# Reviewing a minibinder against ADP-ribose pyrophosphatase

A tyrosine on a helix of the target, ADP-ribose pyrophosphatase from Thermotogales, was the most distinctive residue of this site. Beside it lay a loop and strands bearing both hydrophobic and charged side chains.

Target sequence: MKRFLGEFNYYAVCVPVYERKILFEVRSENIPQPLEVSFPGGRIEENEQPYEAALRELKEETGLQTVKLLFEVEPLITPFNSVVYPFAVSVDLYELCINKSEVKETFLVPLEHFEKPYSIGYVDVELKPREDFPYHLIPFGKEYNWKRGVYKVIFYKYENYIIWGLTARIAQRVYELMKEQGG

Starting minibinder, 94 residues: SRSMTYREISDLLETALRRAEASGDEEDARMARAFTRNFENYFGDGGDEDREITRDDMRRFMRARALDAIRPRIERLLRKYLGDDADALIALLQ

In silico complex, binder last:
Amino acid sequence: MKRFLGEFNYYAVCVPVYERKILFEVRSENIPQPLEVSFPGGRIEENEQPYEAALRELKEETGLQTVKLLFEVEPLITPFNSVVYPFAVSVDLYELCINKSEVKETFLVPLEHFEKPYSIGYVDVELKPREDFPYHLIPFGKEYNWKRGVYKVIFYKYENYIIWGLTARIAQRVYELMKEQGG
Amino acid sequence: SRSMTYREISDLLETALRRAEASGDEEDARMARAFTRNFENYFGDGGDEDREITRDDMRRFMRARALDAIRPRIERLLRKYLGDDADALIALLQ
């Protein structure tokens, strides 16, 4: 497993594909980031490969286990100290059975929907030192001019669903890679 | 039919699952089990087996579980194992 220098949490997701449509889930009300549209996935456990984690979470959340790997997507580095390893997988829906404690519902979006974003927004990212930060050790102390960043946020709208953020970024990349494979 | 009770649908699904399991067709059995579990998972809260489930309720369920994509396969499964007894349930899935 590729790891990066720094303090990161590592996650894996499956991008389930059925007949040129992508399966999404709406997160349960009872978990972090409730009601958000996401892919099945979760934290990579100790001594677990990213794809093993992705398949484990897919089965736990959706019951899907008859899968074929289509391709790996480049790891996504987030502005929140996380790395996400996405895997596009071919699935059949006949065994679909969601875990209600984690997933509220699922829906399919045609692959071609991800050709063009509905909207794009940008978020400024600023560093805010904590109260006990040792300002006396750096030039200019509390007046230090911290660097700023920008986080691009992509939005897709499908029916009444908004697909955005990291999920949208991964979906866009899957569209691009599927298109390159002649498909 | 405009609606069926939870109990009526559950009884039909249980019958279809039992017959699919007895048939030796493992794919049919897995599909029947998954559909039955999805139905119970979505509607089973509250324990009122006599509540009415309308066509609109079924549409919301099917959409919420991405099952519209395989609706014809579900209908064929129900028809295969329930025969004419599937009529009302299949109508509800429309």

In the starting design, binder helix 2 ran from that tyrosine, target Tyr94, along the loop to target Lys100. Helix 3 met the target strand around Thr106, and helix 4 covered target Tyr18 and Leu93. All structures and binding changes here were computed predictions, not laboratory measurements. Each variant was made from the baseline, the best design at that point, and compared with it.

## 1. A34E

Binder Ala34, in helix 2, rested against target Glu95. With glutamate there, predicted affinity fell sharply, and the binder could not be placed reliably on the target. A larger, negative side chain probably crowded the site and repelled Glu95.

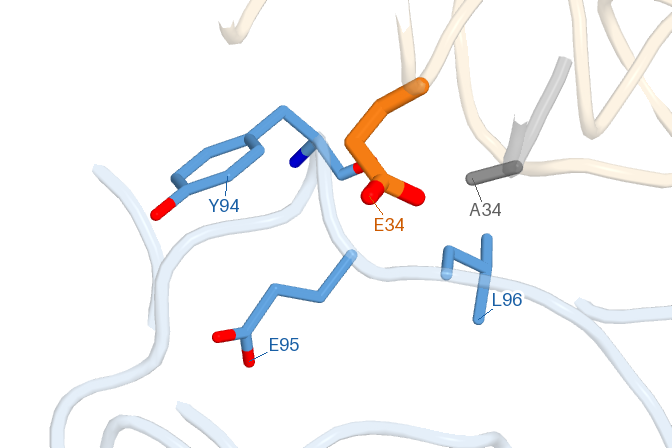
A34E beside target Tyr94, Glu95 and Leu96, with the old side chain in gray, the new one in orange and target residues in blue. These views use one predicted model apiece and draw its polar contacts as dashes; some don't hold up in repeat predictions, and the text doesn't count them.

## 2. R30F

Binder Arg30, also in helix 2, lay against target Tyr94 and hydrogen-bonded to it. The phenylalanine variant was a much poorer predicted binder, with no dependable bound arrangement. A rigid ring cannot supply arginine's hydrogen bonds, which may explain the loss.

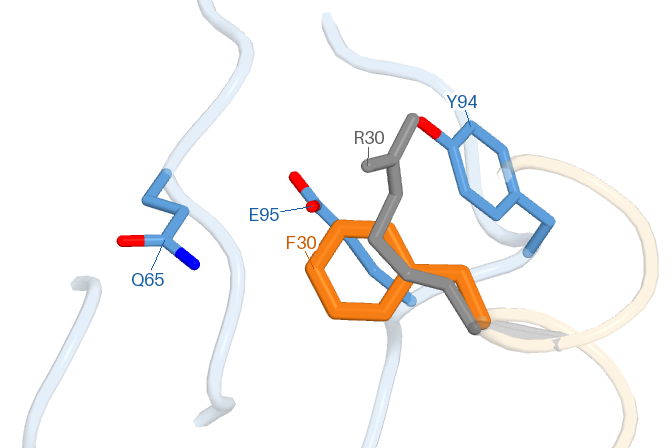
R30F, overlaid on the earlier design's pose, with target Gln65, Tyr94 and Glu95.

## 3. I70L

In helix 4, binder Ile70 touched target Tyr18 and Leu93. Changing it to leucine was expected to enhance affinity, and this variant became the baseline.

Leu70 kept both partners and also reached target Tyr94. Helix 2 adjusted too: binder Glu27 gained a hydrogen bond to Tyr94, Ala34 switched from target Glu95 to Tyr94, and Arg30 traded its hydrogen bond to Tyr94 for a salt bridge with target Asp92. Binder Ala66 stopped packing against target Thr106. Leucine branches farther from the backbone than isoleucine, which probably allowed a better fit around the tyrosine.

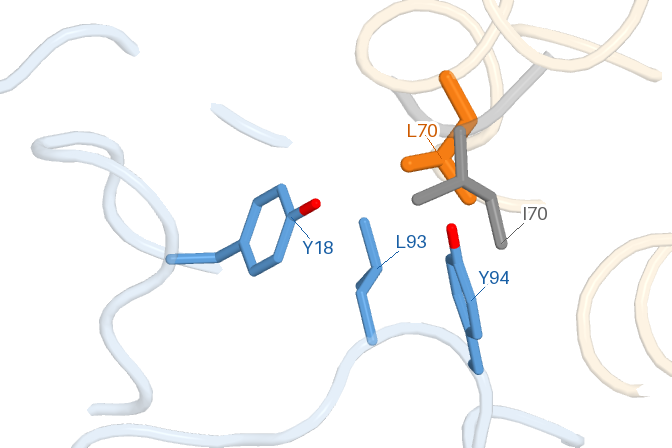
I70L with target Tyr18, Leu93 and Tyr94.

## 4. E27I

Binder Glu27, in helix 2, both leaned on target Tyr94 and hydrogen-bonded to it. The isoleucine variant was predicted to bind more weakly. Ile27 only grazed the tyrosine, suggesting that glutamate's reach and polar tip were worth more here than added hydrophobicity.

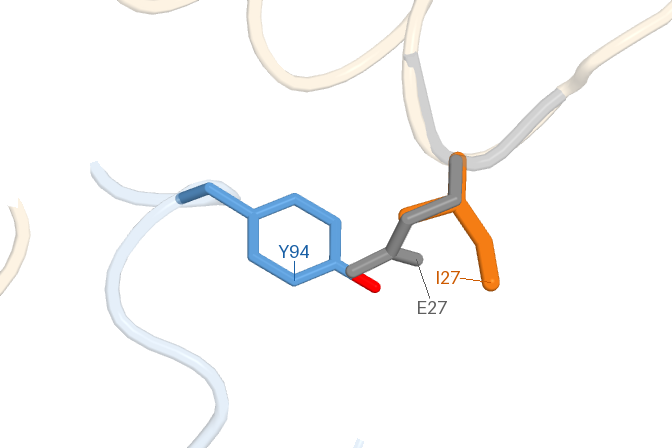
E27I beside target Tyr94, with the old binder overlaid on the new pose.

## 5. A66V

Binder Ala66, in the loop between helices 3 and 4, contacted target Leu108. Valine in its place scored below the baseline in the prediction.

Val66 touched target Leu23, Leu93, Leu96, Thr106, Phe107 and Leu108, while binder Asn41 gained contact with target Cys97 and binder Arg73 bonded to target Tyr94. However, binder Ala69 and Leu70 both lost target Tyr18, and Leu70 also lost Leu93. The extra bulk seemed to fill one hydrophobic patch at the expense of helix 4's packing.

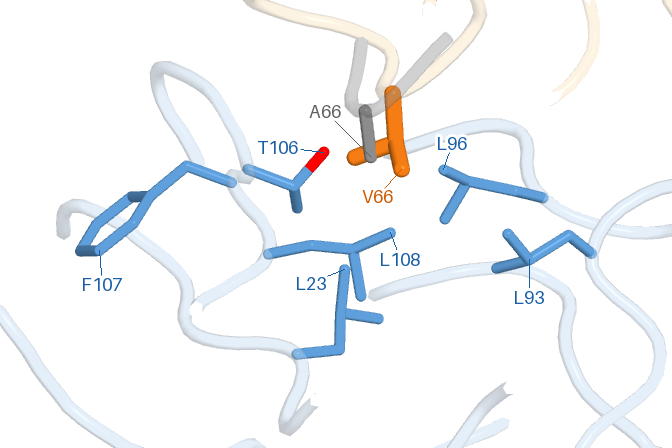
A66V among target Leu23, Leu93, Leu96, Thr106, Phe107 and Leu108.

## 6. A66Y

Tyrosine next replaced the same binder alanine beside target Leu108. This mutation was expected to reduce affinity.

Tyr66 lay against target Leu23, Leu93, Leu96 and Leu108 and hydrogen-bonded to the backbone and side chain of Thr106, but the binder shifted. Its Asn41 gained contacts with target Cys97 and Ile98, whereas its Glu27 let go of Tyr94 and its Arg30 exchanged the Asp92 salt bridge for a hydrogen bond to Tyr94. As with valine, making room for a larger side chain apparently cost useful contacts elsewhere.

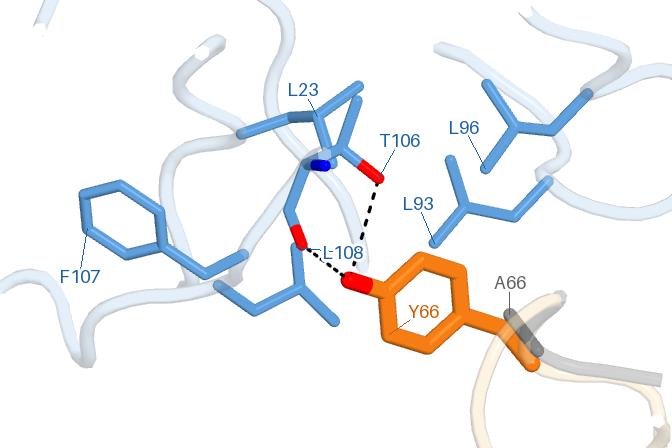
A66Y with target Leu23, Leu93, Leu96, Thr106 and Leu108, the old binder overlaid on the new pose.

## 7. R37D

From helix 2, binder Arg37 hydrogen-bonded to the backbone of target Tyr94 and lay along Cys97. Aspartate made the design a poorer predicted binder. Asp37 found no lasting partner on the target, probably because it is short and cannot donate a hydrogen bond to a backbone carbonyl.

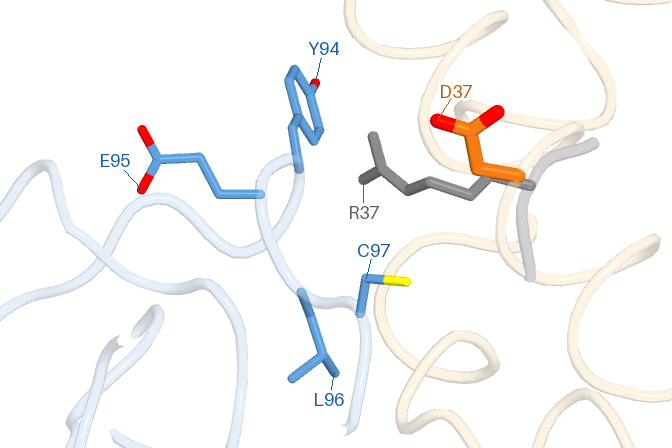
R37D near target Tyr94, Glu95, Leu96 and Cys97.

## 8. R30Y

In this baseline, binder Arg30 formed a salt bridge with target Asp92 while resting on Tyr94. The tyrosine variant was predicted to bind far more weakly, and its placement on the target was uncertain. Together with R30F, this suggested that an aromatic ring, with or without a hydroxyl, could not replace a flexible, positive side chain here.

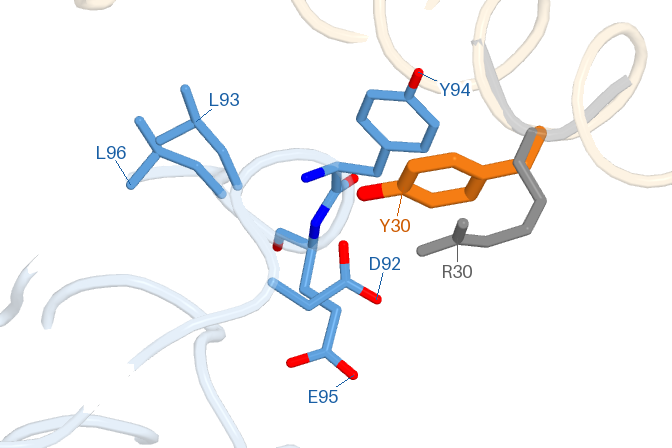
R30Y, superimposed on the earlier design's pose, with target Asp92 through Leu96.

## 9. R37I

Isoleucine replaced binder Arg37, the partner of target Cys97 and the Tyr94 backbone. Predicted affinity fell. Ile37 preserved the Cys97 contact but not the hydrogen bond. Both replacements at this position lacked that bond, so arginine's ability to reach the backbone probably mattered.

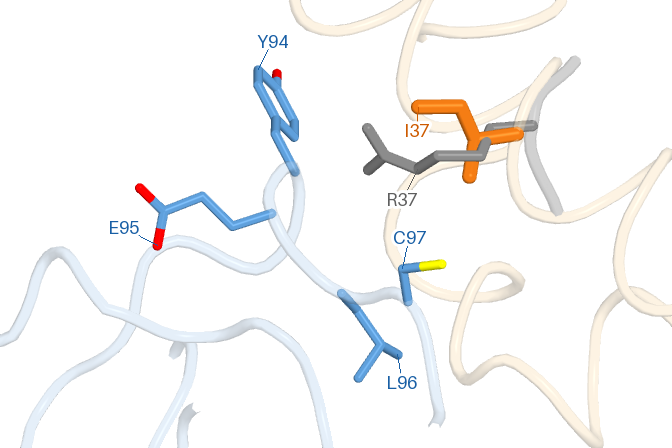
R37I near target Tyr94, Glu95, Leu96 and Cys97.

## 10. M31L

Binder Met31, in helix 2, sat against target Tyr94. With leucine there, predicted affinity rose substantially, and M31L joined I70L in the baseline.

Leu31 touched the same tyrosine, and the new contacts arose elsewhere. Binder Asn41 met target Cys97 and hydrogen-bonded to the Ile98 backbone, and binder Arg73 bonded to Tyr94. Leucine favors helices and is less flexible than methionine, so it may have seated helix 2 more firmly along the target.

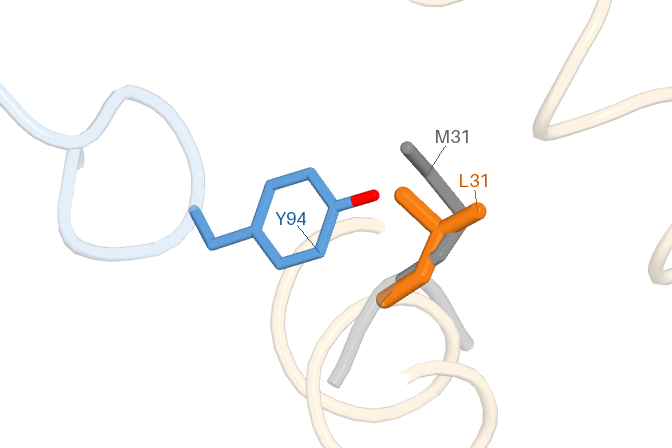
M31L beside target Tyr94.

## 11. R65F

At the end of helix 3, binder Arg65 packed against target Ile98. The phenylalanine variant scored far below the baseline in predicted binding. Phe65 still touched Ile98, although binder Asn41 lost target Cys97. That small change in contacts did not explain so large a drop.

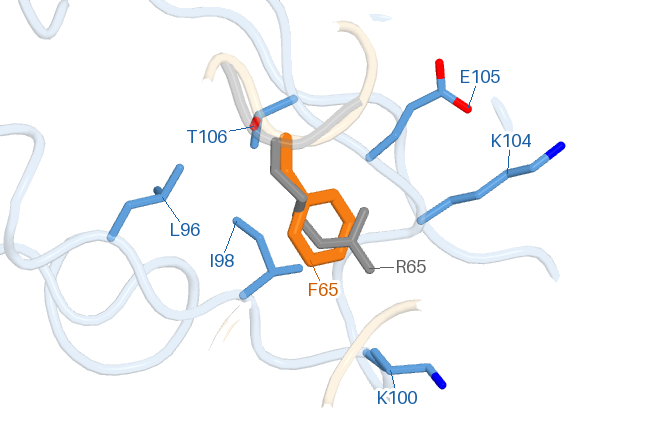
R65F with target Leu96, Ile98, Lys100 and Lys104 through Thr106.

## 12. L31K

Lysine replaced binder Leu31, which rested on target Tyr94. The mutation was expected to reduce affinity greatly.

Lys31 still touched the tyrosine, and binder Ala66 gained target Phe107. However, binder Glu27 lost both its packing and its hydrogen bond with Tyr94, and Arg30 no longer lay against the ring. A charge where methionine and leucine had offered a nonpolar surface probably disturbed the whole cluster.

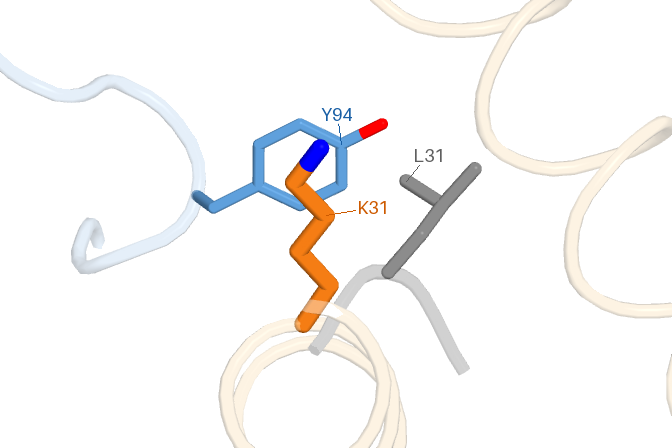
L31K beside target Tyr94.

## 13. M62R

Binder Met62, in helix 3, had no persistent contact with the target. The arginine variant was a far poorer predicted binder. Arg62 did not engage the target either, yet the Asn41 and Arg73 contacts gained with M31L disappeared. The effect was presumably indirect, perhaps because methionine supported the packing of the binder's own helices.

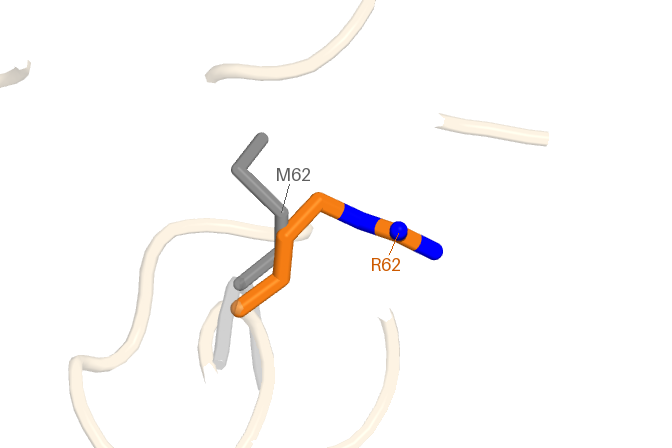
M62R, with no target residue near enough to be drawn.

## 14. A91D

Binder Ala91 sat in helix 5, away from the target. With aspartate there, the design was predicted to bind more weakly. Asp91 also stayed clear of the interface, but binder Leu70 lost target Leu93. Aspartate suits helices less well than alanine, though the contacts did not establish a cause.

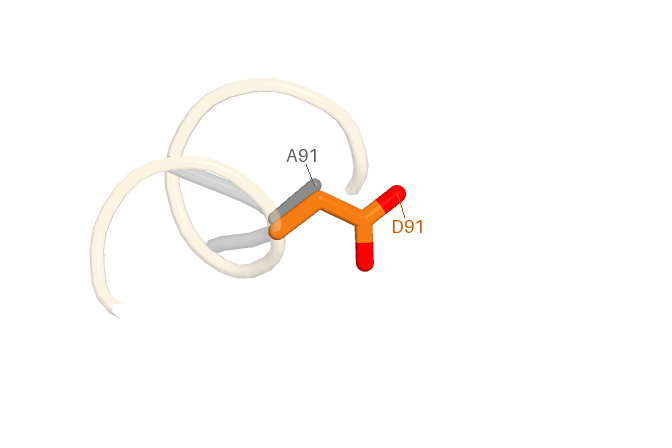
A91D, with no target residue within drawing range.

## 15. A66E

Glutamate replaced binder Ala66, the loop residue touching target Leu108. Predicted affinity fell steeply, and no reliable complex emerged. Valine and tyrosine had already suggested that room was limited, and glutamate probably added the cost of burying a charge among the target's leucines.

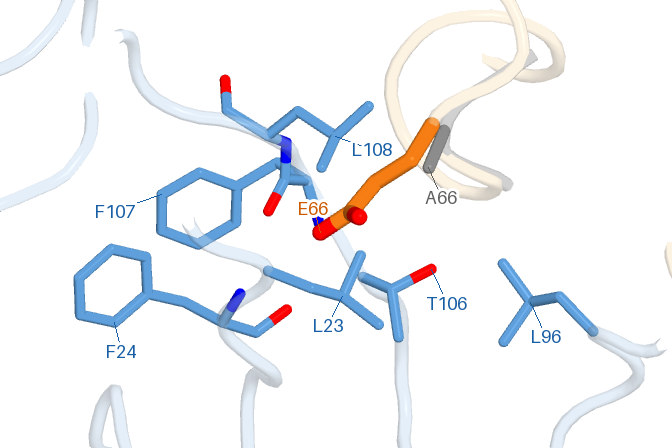
A66E, overlaid on the earlier design's pose, with target Leu23, Phe24, Leu96 and Thr106 through Leu108.

## 16. A64I

Binder Ala64, in helix 3, touched target Glu105 and hydrogen-bonded through its backbone to Thr106. The isoleucine variant was a poorer predicted binder than the baseline.

Ile64 retained those interactions and binder Ala66 regained target Thr106, but the hydrogen bonds from binder Asn41 to target Ile98 and from binder Arg73 to target Tyr94 were lost. A bulky side chain branching near the backbone may have nudged the binder out of its earlier fit.

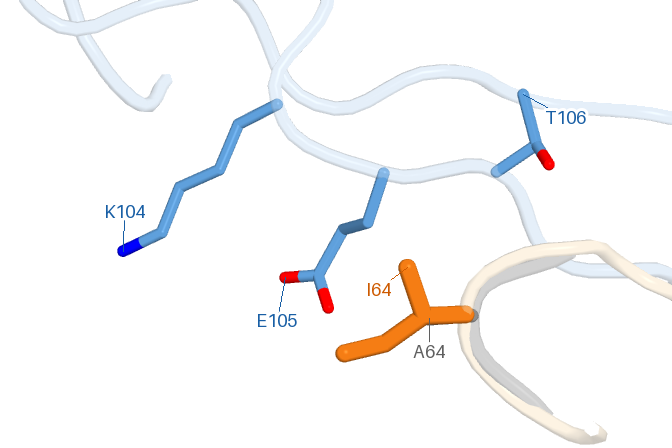
A64I with target Lys104, Glu105 and Thr106.

## The final design

The best design was variant 10, carrying I70L+M31L. It was predicted to bind far more tightly than the starting design, and its interface was modelled with confidence.

Final sequence: SRSMTYREISDLLETALRRAEASGDEEDARLARAFTRNFENYFGDGGDEDREITRDDMRRFMRARALDALRPRIERLLRKYLGDDADALIALLQ

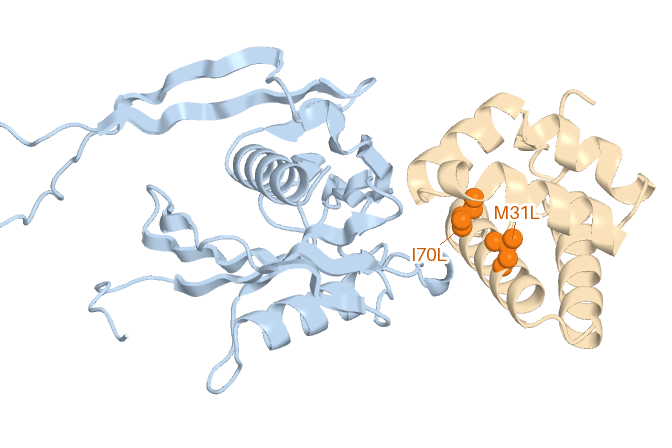
The whole final complex, with the target in pale blue, the binder in pale orange and the side chains changed by I70L+M31L as orange spheres.

## What this target wanted from a binder

The predictions favored surrounding target Tyr94 with both nonpolar and polar partners. Leucines at binder positions 31 and 70 and a small Ala34 supplied packing, while Glu27 and Arg73 supplied hydrogen bonds. Arginine was preferred at binder position 30, where it paired with target Asp92, and at 37, where it reached the tyrosine's backbone.

Farther along, binder Asn41 held the target loop at Cys97 and Ile98, and Arg65 was favored over phenylalanine beside Ile98. Alanine fared best at binder positions 64 and 66, next to the target's Thr106 strand. Salt bridges from binder Asp45 to target Lys100 and from binder Arg63 to target Glu159 were present in both the starting and final designs, but were never tested.

The predictions argued against aromatic rings at binder position 30, shorter side chains at 27 and 37, bulk at 64 and 66, and the charges tried at 31, 34 and 66. Charges at 62 and 91 were also unfavorable, even without target contact. They favored modest changes of hydrophobic shape around Tyr94 that preserved the surrounding polar network.